Substitutions in a minibinder against the contact site A IPT/TIG domain

The target is the IPT/TIG domain of contact site A protein from Dictyostelium discoideum.

Target sequence: PTITAVSNGKFGVPTYITITGTGFTGTPVVTIGGQTCDPVIVANTASLQCQFSAQLAPGNSNFDVIVKVGGVPSTGGNGLFKYT

Starting minibinder: MSKQELIERMEYALKKAQEFERDPSEKRMKEIDRSRVDVMDFAFRLHKEAPGEFSPEDPALLFNINLDLDADLGPGDVKELMVKLRRNIALLQ

Co-folded model of the target and the binder:
Amino acid sequence: PTITAVSNGKFGVPTYITITGTGFTGTPVVTIGGQTCDPVIVANTASLQCQFSAQLAPGNSNFDVIVKVGGVPSTGGNGLFKYT
Amino acid sequence: MSKQELIERMEYALKKAQEFERDPSEKRMKEIDRSRVDVMDFAFRLHKEAPGEFSPEDPALLFNINLDLDADLGPGDVKELMVKLRRNIALLQ
Repeated sequence: PTITAVSNGKFGVPTYITITGTGFTGTPVVTIGGQTCDPVIVANTASLQCQFSAQLAPGNSNFDVIVKVGGVPSTGGNGLFKYT
Repeated sequence: MSKQELIERMEYALKKAQEFERDPSEKRMKEIDRSRVDVMDFAFRLHKEAPGEFSPEDPALLFNINLDLDADLGPGDVKELMVKLRRNIALLQ
């Protein structure tokens, strides 16, 4: 799968992440900064949402987003998640 | 957990939006914000825990409901939120 866009998070509150890309089939597993983003709702092969309940370290860091489909990790998601 | 409970939570959010429109305040805006989060949390949980409540097309419907509610809303957006809530409630029924 590939990732082309990731919505921003809001620090201090639960965050709902929209991910745009390709190859979103089956039951994708999503991580952001190494933390799971679940549950996952797959709208179509190019769009999914997930609920991100973890809080990553605050600051100006950008975090990697990985979508795994059938054990195959995505490309393109490195550094796409940040807090606004 | 059921689709009807999702509808009830969306109706509650609509009620809070209506209250804001009658008497705008920061307090009522925060009530809208809390109710939107409650709907989205429930939608994700319903999808995960009760998949038999929906037809195969319903993940796209839930996705669109959450997009409508996750917008970064200010006081000037509440009328549009009400329109979206009414439309999404109708689509669930």

All structures and effects on binding described here are computational predictions, not measurements.

Step 1. F44->L alters a residue in the binder's second helix that lies against Y16, P39, I41, Q49, C50 and Q51 of the target. The predicted effect is strongly negative, and the starting design remains the template. The variant cannot be placed on the target with confidence. Leucine is hydrophobic too, but probably lacks the broad, flat face needed to cover this stretch of strands.

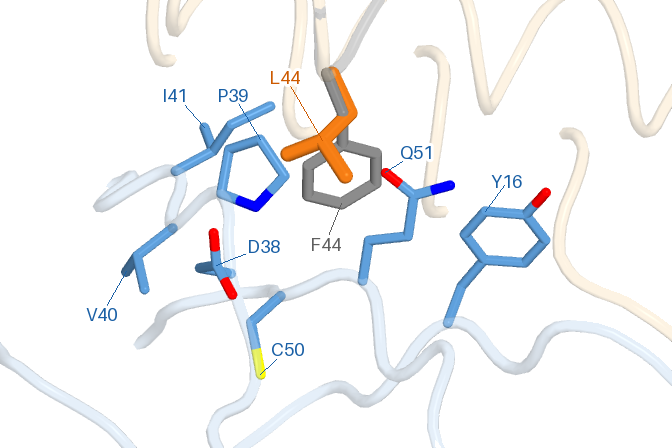
F44->L is overlaid on the earlier pose, with the old side chain in gray, the new one in orange and target residues, including Y16, P39 and I41, in blue. In every panel, a dashed line is a polar contact in that particular model; the description keeps to bonds found in a majority of the models.

Step 2. F44->I + D70->R replaces the same phenylalanine along with a third-helix aspartate that rests on target Y16. The pair is predicted to diminish binding sharply and is dropped. Again no reliable binding mode emerges. Losing the ring could be enough, as in step 1, although the long, positive arginine may also contribute.

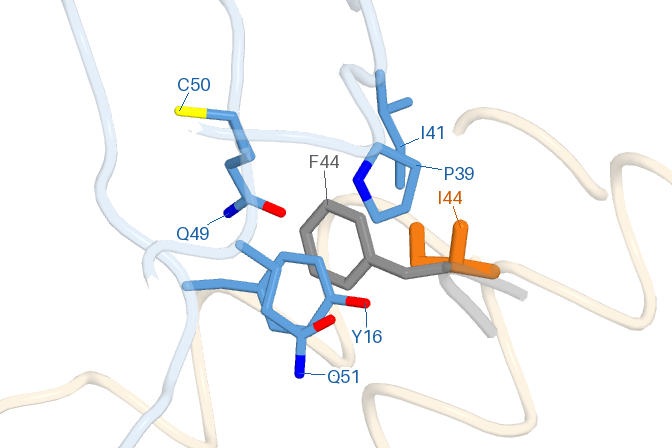
F44->I is shown with target Y16, P39, I41 and Q49 to Q51.

Step 3. D58->E lengthens an acidic side chain in the third helix that has no lasting contact with the target. It is predicted to be helpful, and the variant becomes the template. E58 also stays clear of the target, so contacts do not explain the gain. Glutamate generally suits helices better than aspartate, which might steady this part of the binder.

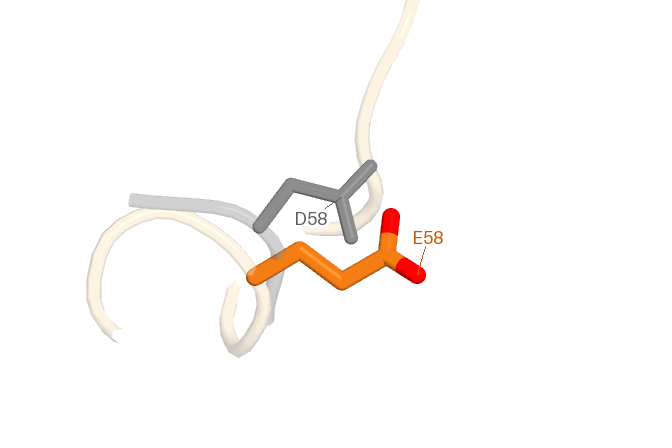
D58->E is shown, with no target residue near enough to draw.

Step 4. V37->A trims a second-helix residue that only grazes target Y16. The predicted effect is negative, so the valine stays. Alanine keeps the same faint contact, leaving no evident cause for the decline at the interface.

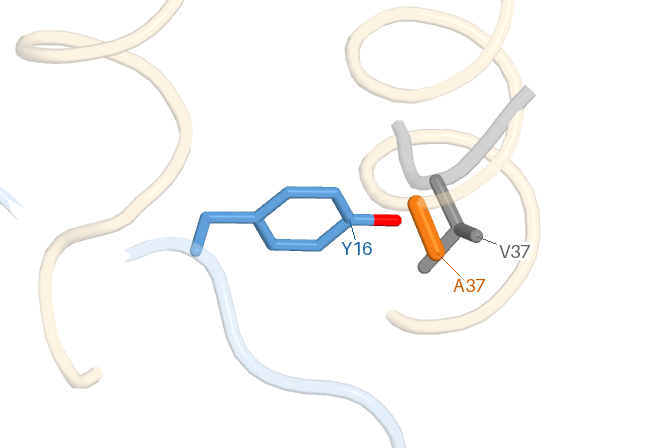
V37->A is shown beside target Y16.

Step 5. D41->N + D70->Q turns two binder aspartates into neutral amides. D41 hydrogen-bonds to target Y16 and Q51, while D70 leans on Y16. Together the substitutions are predicted to be harmful, and the template is unchanged. N41 retains the hydrogen bonds, Q70 merely brushes target Y16 and T18, and binder A60 comes to rest on target A43. Weaker bonding from an uncharged residue 41 or looser packing at 70 could be responsible, but the two cannot be separated here.

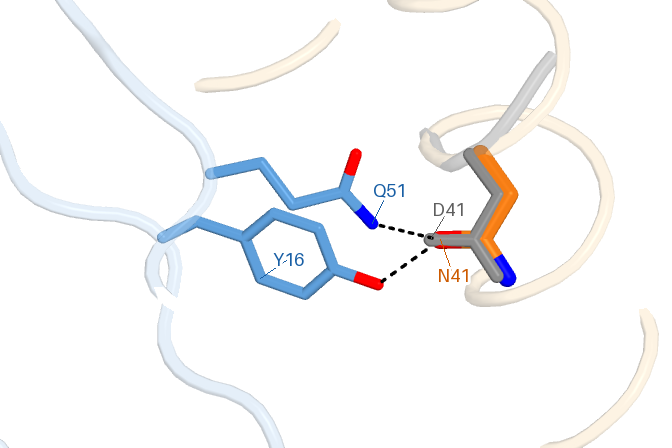
D41->N is shown with target Y16 and Q51.

Step 6. A90->K puts a positive charge in the binder's fourth helix, where the alanine has no steady contact with the target. It is predicted to be harmless but brings no real gain, and it is not adopted. The lysine likewise finds no partner, which probably explains the indifference. Binder A60 again meets target A43, with no apparent benefit.

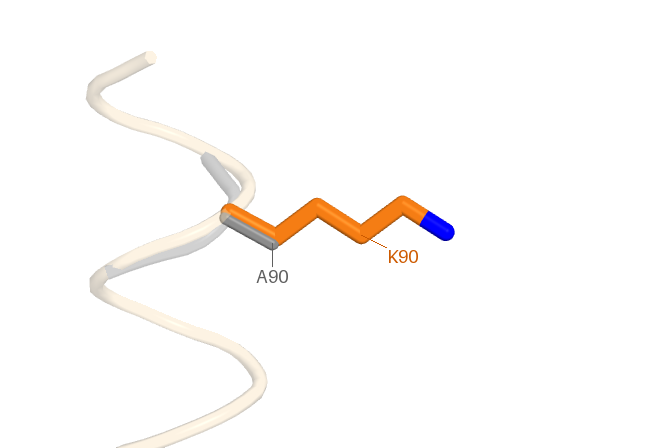
A90->K is shown, with no target residue within drawing range.

Step 7. F63->A removes a ring from the third helix. F63 sits against target T18, A43, S47, L48 and Q49, and also makes a backbone hydrogen bond with Q49. The substitution is predicted to be severely damaging and is discarded. No dependable complex is obtained, presumably because a methyl group leaves bare most of the surface that the ring covers.

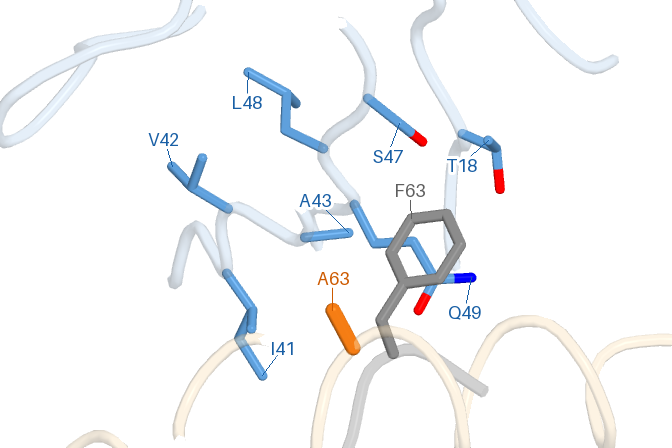
F63->A is shown among target residues including T18, A43, S47, L48 and Q49.

Step 8. F63->M offers the same patch, between target T18, A43 and S47 to Q49, a long, flexible hydrophobic side chain. Its predicted effect is also strongly negative, and F63 is retained. The variant has no well-defined position on the target. Hydrophobic bulk alone appears insufficient, suggesting that the rigid, flat shape of phenylalanine matters.

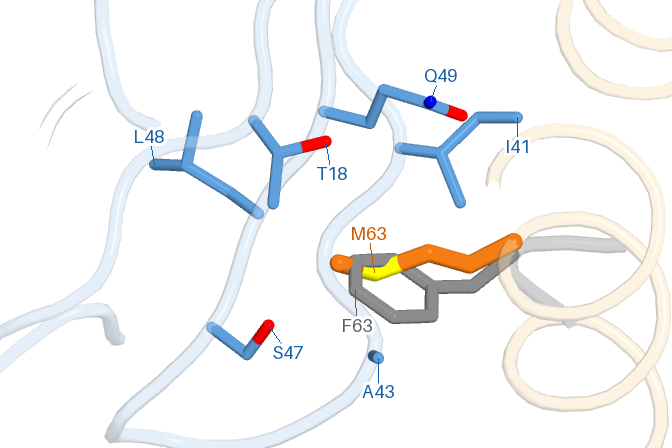
F63->M is shown with target T18, I41, A43 and S47 to Q49.

Step 9. A43->M enlarges the binder's own A43, a second-helix residue in slight contact with target I41. This is predicted to diminish binding greatly, so the template stands. The binder can no longer be placed reliably. The larger side chain may disturb local packing in this sequence, but the alanine's marginal contact offers little explanation.

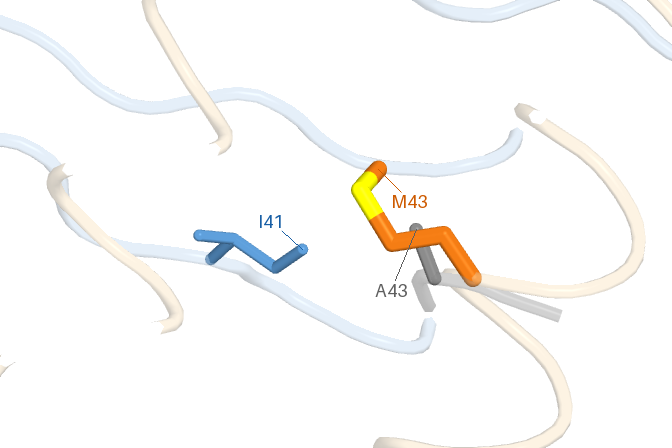
Binder A43->M is shown next to target I41.

Step 10. A43->M + D70->Q combines two substitutions seen earlier, at binder residues that respectively skim target I41 and rest on target Y16. The combination is predicted to boost binding greatly and becomes the template. M43 still only skims I41, and Q70 lightly touches target Y16, T18 and Q49. Binder N66 now packs against Y16 and Q49, and binder D41 gains a backbone hydrogen bond with Y16. Meanwhile, binder F44 loses contact with target Q51, binder H47 loses its hydrogen bond to the backbone of target V40, and binder D72 loses its salt bridge to target K10.

Comparison with step 9 shows that D70->Q makes the difference when M43 is present, although it is never tested alone. A neutral amide may suit the uncharged, polar surface near Y16 and Q49 better than a carboxylate, letting the helix settle closer. Since step 5 also contains Q70, any such benefit seems to depend on the surrounding sequence.

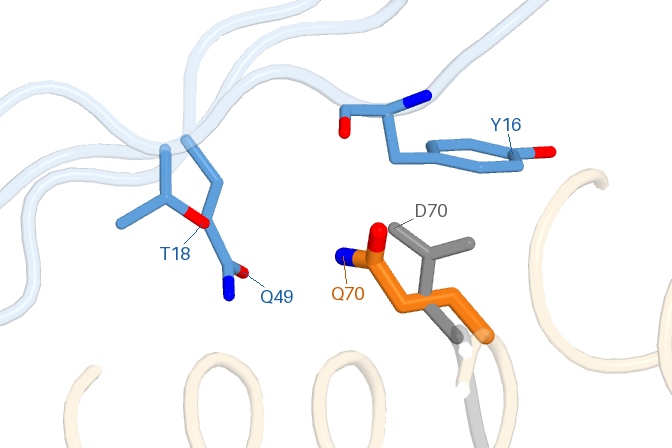
D70->Q is shown with target Y16, T18 and Q49.

Step 11. K48->M + P59->K changes a binder lysine that forms a salt bridge with target D38 and lies on P39, together with a proline at the fringe of target I41, V42 and A43. The predicted effect is negative and large, and neither is kept. The binder shifts: M48 packs against target P39 and I41 without the salt bridge, and K59 has no stable contact. Binder D41, L62 and N66 lose their respective contacts with target Q51, I41 and Y16. Binder D33 reaches target K10 and V13, but binder R36 brings a like charge close to K10. The new ion pair between D33 and K10 apparently cannot offset the disruption, which could stem from either substitution.

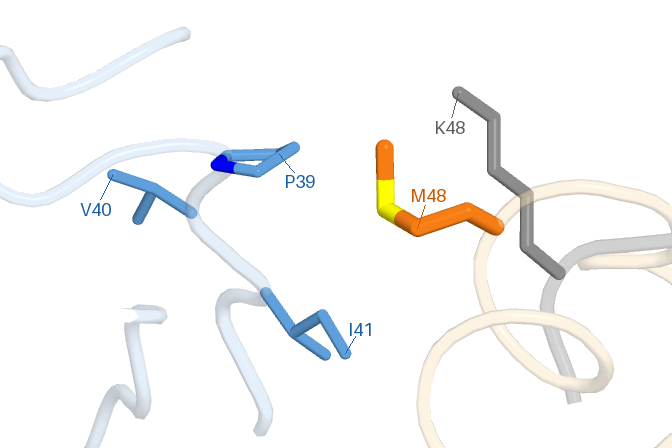
K48->M is shown with target P39, V40 and I41, with the old binder overlaid on the new pose.

Step 12. K48->E reverses the charge of the binder residue that pairs with target D38 and rests on P39. It is predicted to be damaging, so the lysine stays. E48 preserves the packing on P39 but not the salt bridge. This single substitution suggests that a positive charge opposite D38 is useful in its own right.

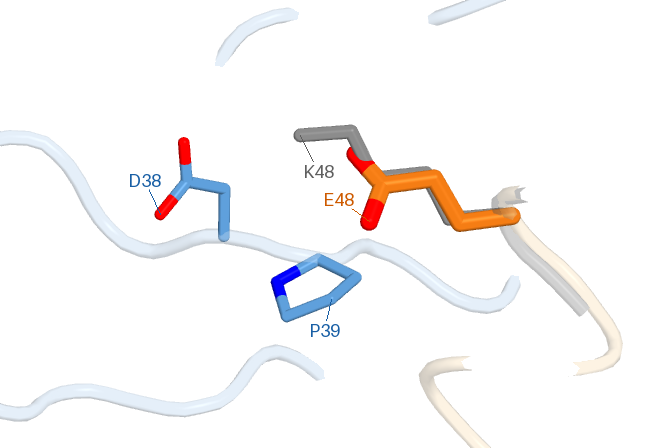
K48->E is shown with target D38 and P39.

Step 13. F44->Y + Q70->R adds a hydroxyl to the binder ring covering target Y16, P39, I41, Q49 and C50, and replaces the glutamine lying lightly on Y16, T18 and Q49. The pair is predicted to be very harmful and is set aside. No credible pose is found. The hydroxyl may lack room or a bonding partner, but R70 is also present, as in step 2, so tyrosine cannot be judged separately.

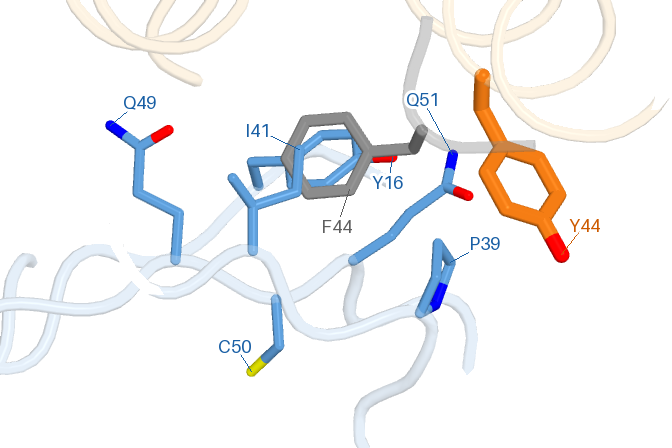
F44->Y is shown with target Y16, P39, I41 and Q49 to Q51.

Step 14. L67->Q + Q70->F exchanges polar and hydrophobic character at two third-helix positions. Both lightly touch target T18 and Q49, and Q70 also reaches Y16. This is predicted to diminish binding steeply, and the template is kept. The variant's placement is uncertain. Glutamine might weaken the helix's hydrophobic packing, or the new ring might crowd the target surface.

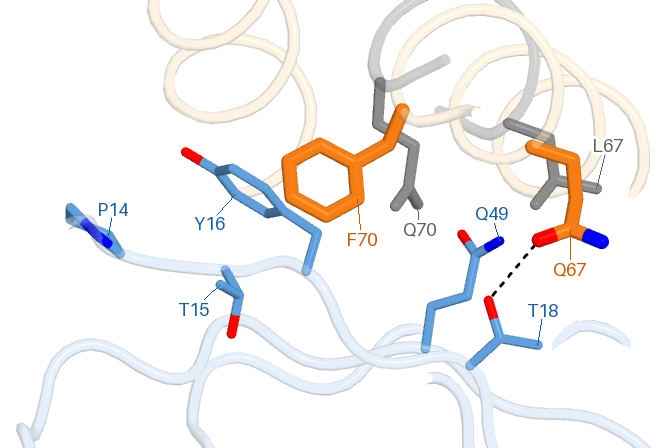
L67->Q + Q70->F is shown with target P14, T15, Y16, T18 and Q49.

Step 15. K48->M + N66->K replaces the binder's partner for target D38 and P39, as well as an asparagine that packs against target Y16 and Q49 and hydrogen-bonds to the latter. The predicted effect is strongly negative, and both are rejected. No trustworthy complex results. Methionine cannot form the salt bridge, and lysine may be too long for the space the compact amide occupies, but their shares of the loss are unknown.

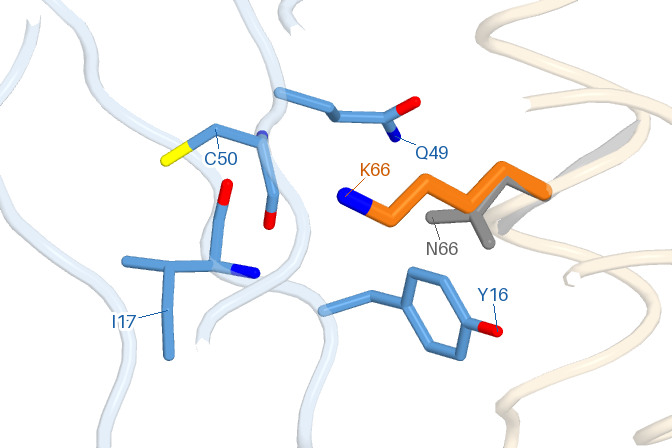
N66->K is overlaid on the earlier pose, with target Y16, I17, Q49 and C50.

Step 16. E21->M + F63->L alters a first-helix residue without steady target contacts and the ring that lies on target T18, A43 and S47 to Q49. The pair is predicted to be highly damaging and is not carried forward. M21 remains out of contact. L63 keeps target A43, S47 and Q49, including the backbone hydrogen bond, but no longer reaches T18 or L48. Reduced coverage is the likely cause, in line with steps 7 and 8, though an effect of M21 cannot be excluded.

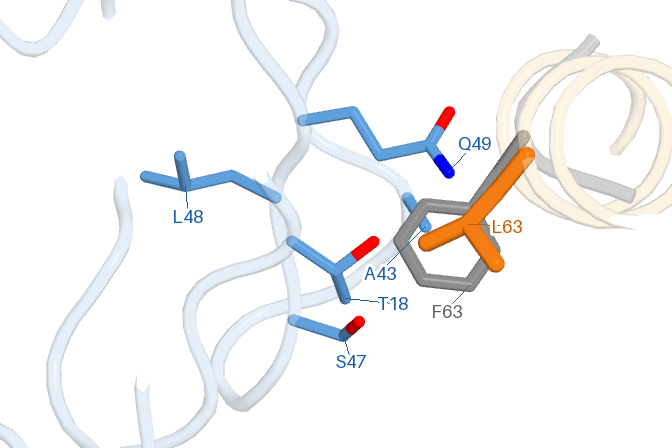
F63->L is shown with target T18, A43, S47, L48 and Q49.

Step 17. V37->A is tried again, now on the template carrying M43 and Q70, where the valine still just grazes target Y16. This time it is predicted to be advantageous, and the variant becomes the template. A37 keeps the slight contact, so the interface does not account for the reversal from step 4. Alanine's preference for helices may pay off only in the altered sequence.

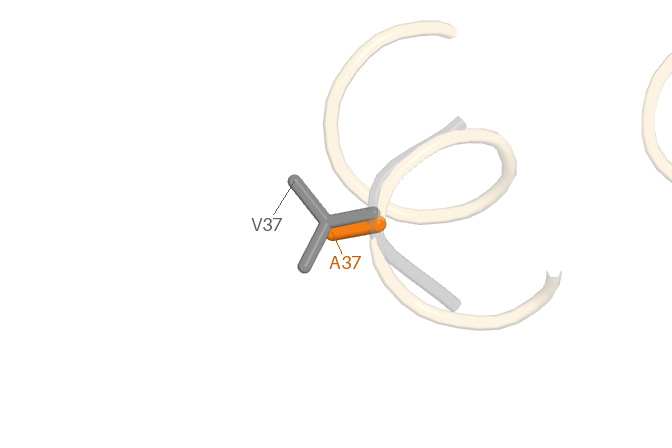
V37->A is shown, with no target residue close enough to include.

Step 18. P59->I replaces the third-helix proline that skirts target I41, V42 and A43. It is predicted to diminish binding considerably, so the proline is retained. I59 touches I41 and V42 faintly and loses A43, a small change for so large an effect. Proline may help shape the beginning of this helix, which would also fit step 11.

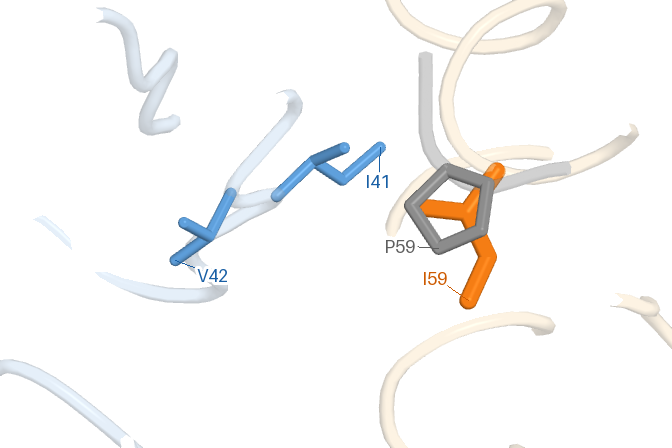
P59->I is shown with target I41 and V42.

The best design overall is the template from step 17, carrying V37->A + A43->M + D58->E + D70->Q. Its interface is modelled with confidence, and it is predicted to bind much better than the starting design.

Final minibinder: MSKQELIERMEYALKKAQEFERDPSEKRMKEIDRSRADVMDFMFRLHKEAPGEFSPEEPALLFNINLDLQADLGPGDVKELMVKLRRNIALLQ

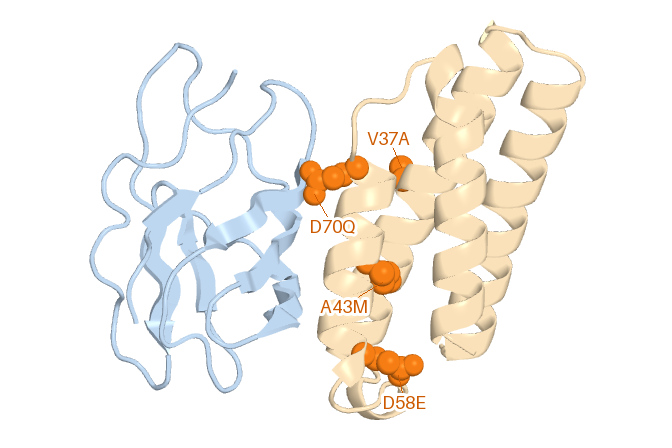
The whole final complex is shown, with the target in pale blue, the binder in pale orange and side chains that differ from the start as orange spheres.

For this target, the predictions favor two phenylalanines laid on its strands: binder F44 over target Y16, P39, I41, Q49 and C50, and binder F63 over target T18, A43 and S47 to Q49. Every variant that replaces either is predicted to be far poorer. Around them, binder M40 covers target Y16, while binder H47 and L62 pack against target I41. The preferred polar partners are a positive residue at binder position 48 for target D38, aspartate at 41 for target Y16 and Q51, and a compact amide at 66 for target Q49, although the last two are varied only in pairs.

At the margins, the predictions favor P59 and E58, with Q70 and M43 as a pair and A37 only in their company. They argue against aliphatic replacements for either ring, a negative charge facing target D38, and the loss of binder P59. Arginine or phenylalanine at binder position 70 also looks unpromising, though neither is tested alone.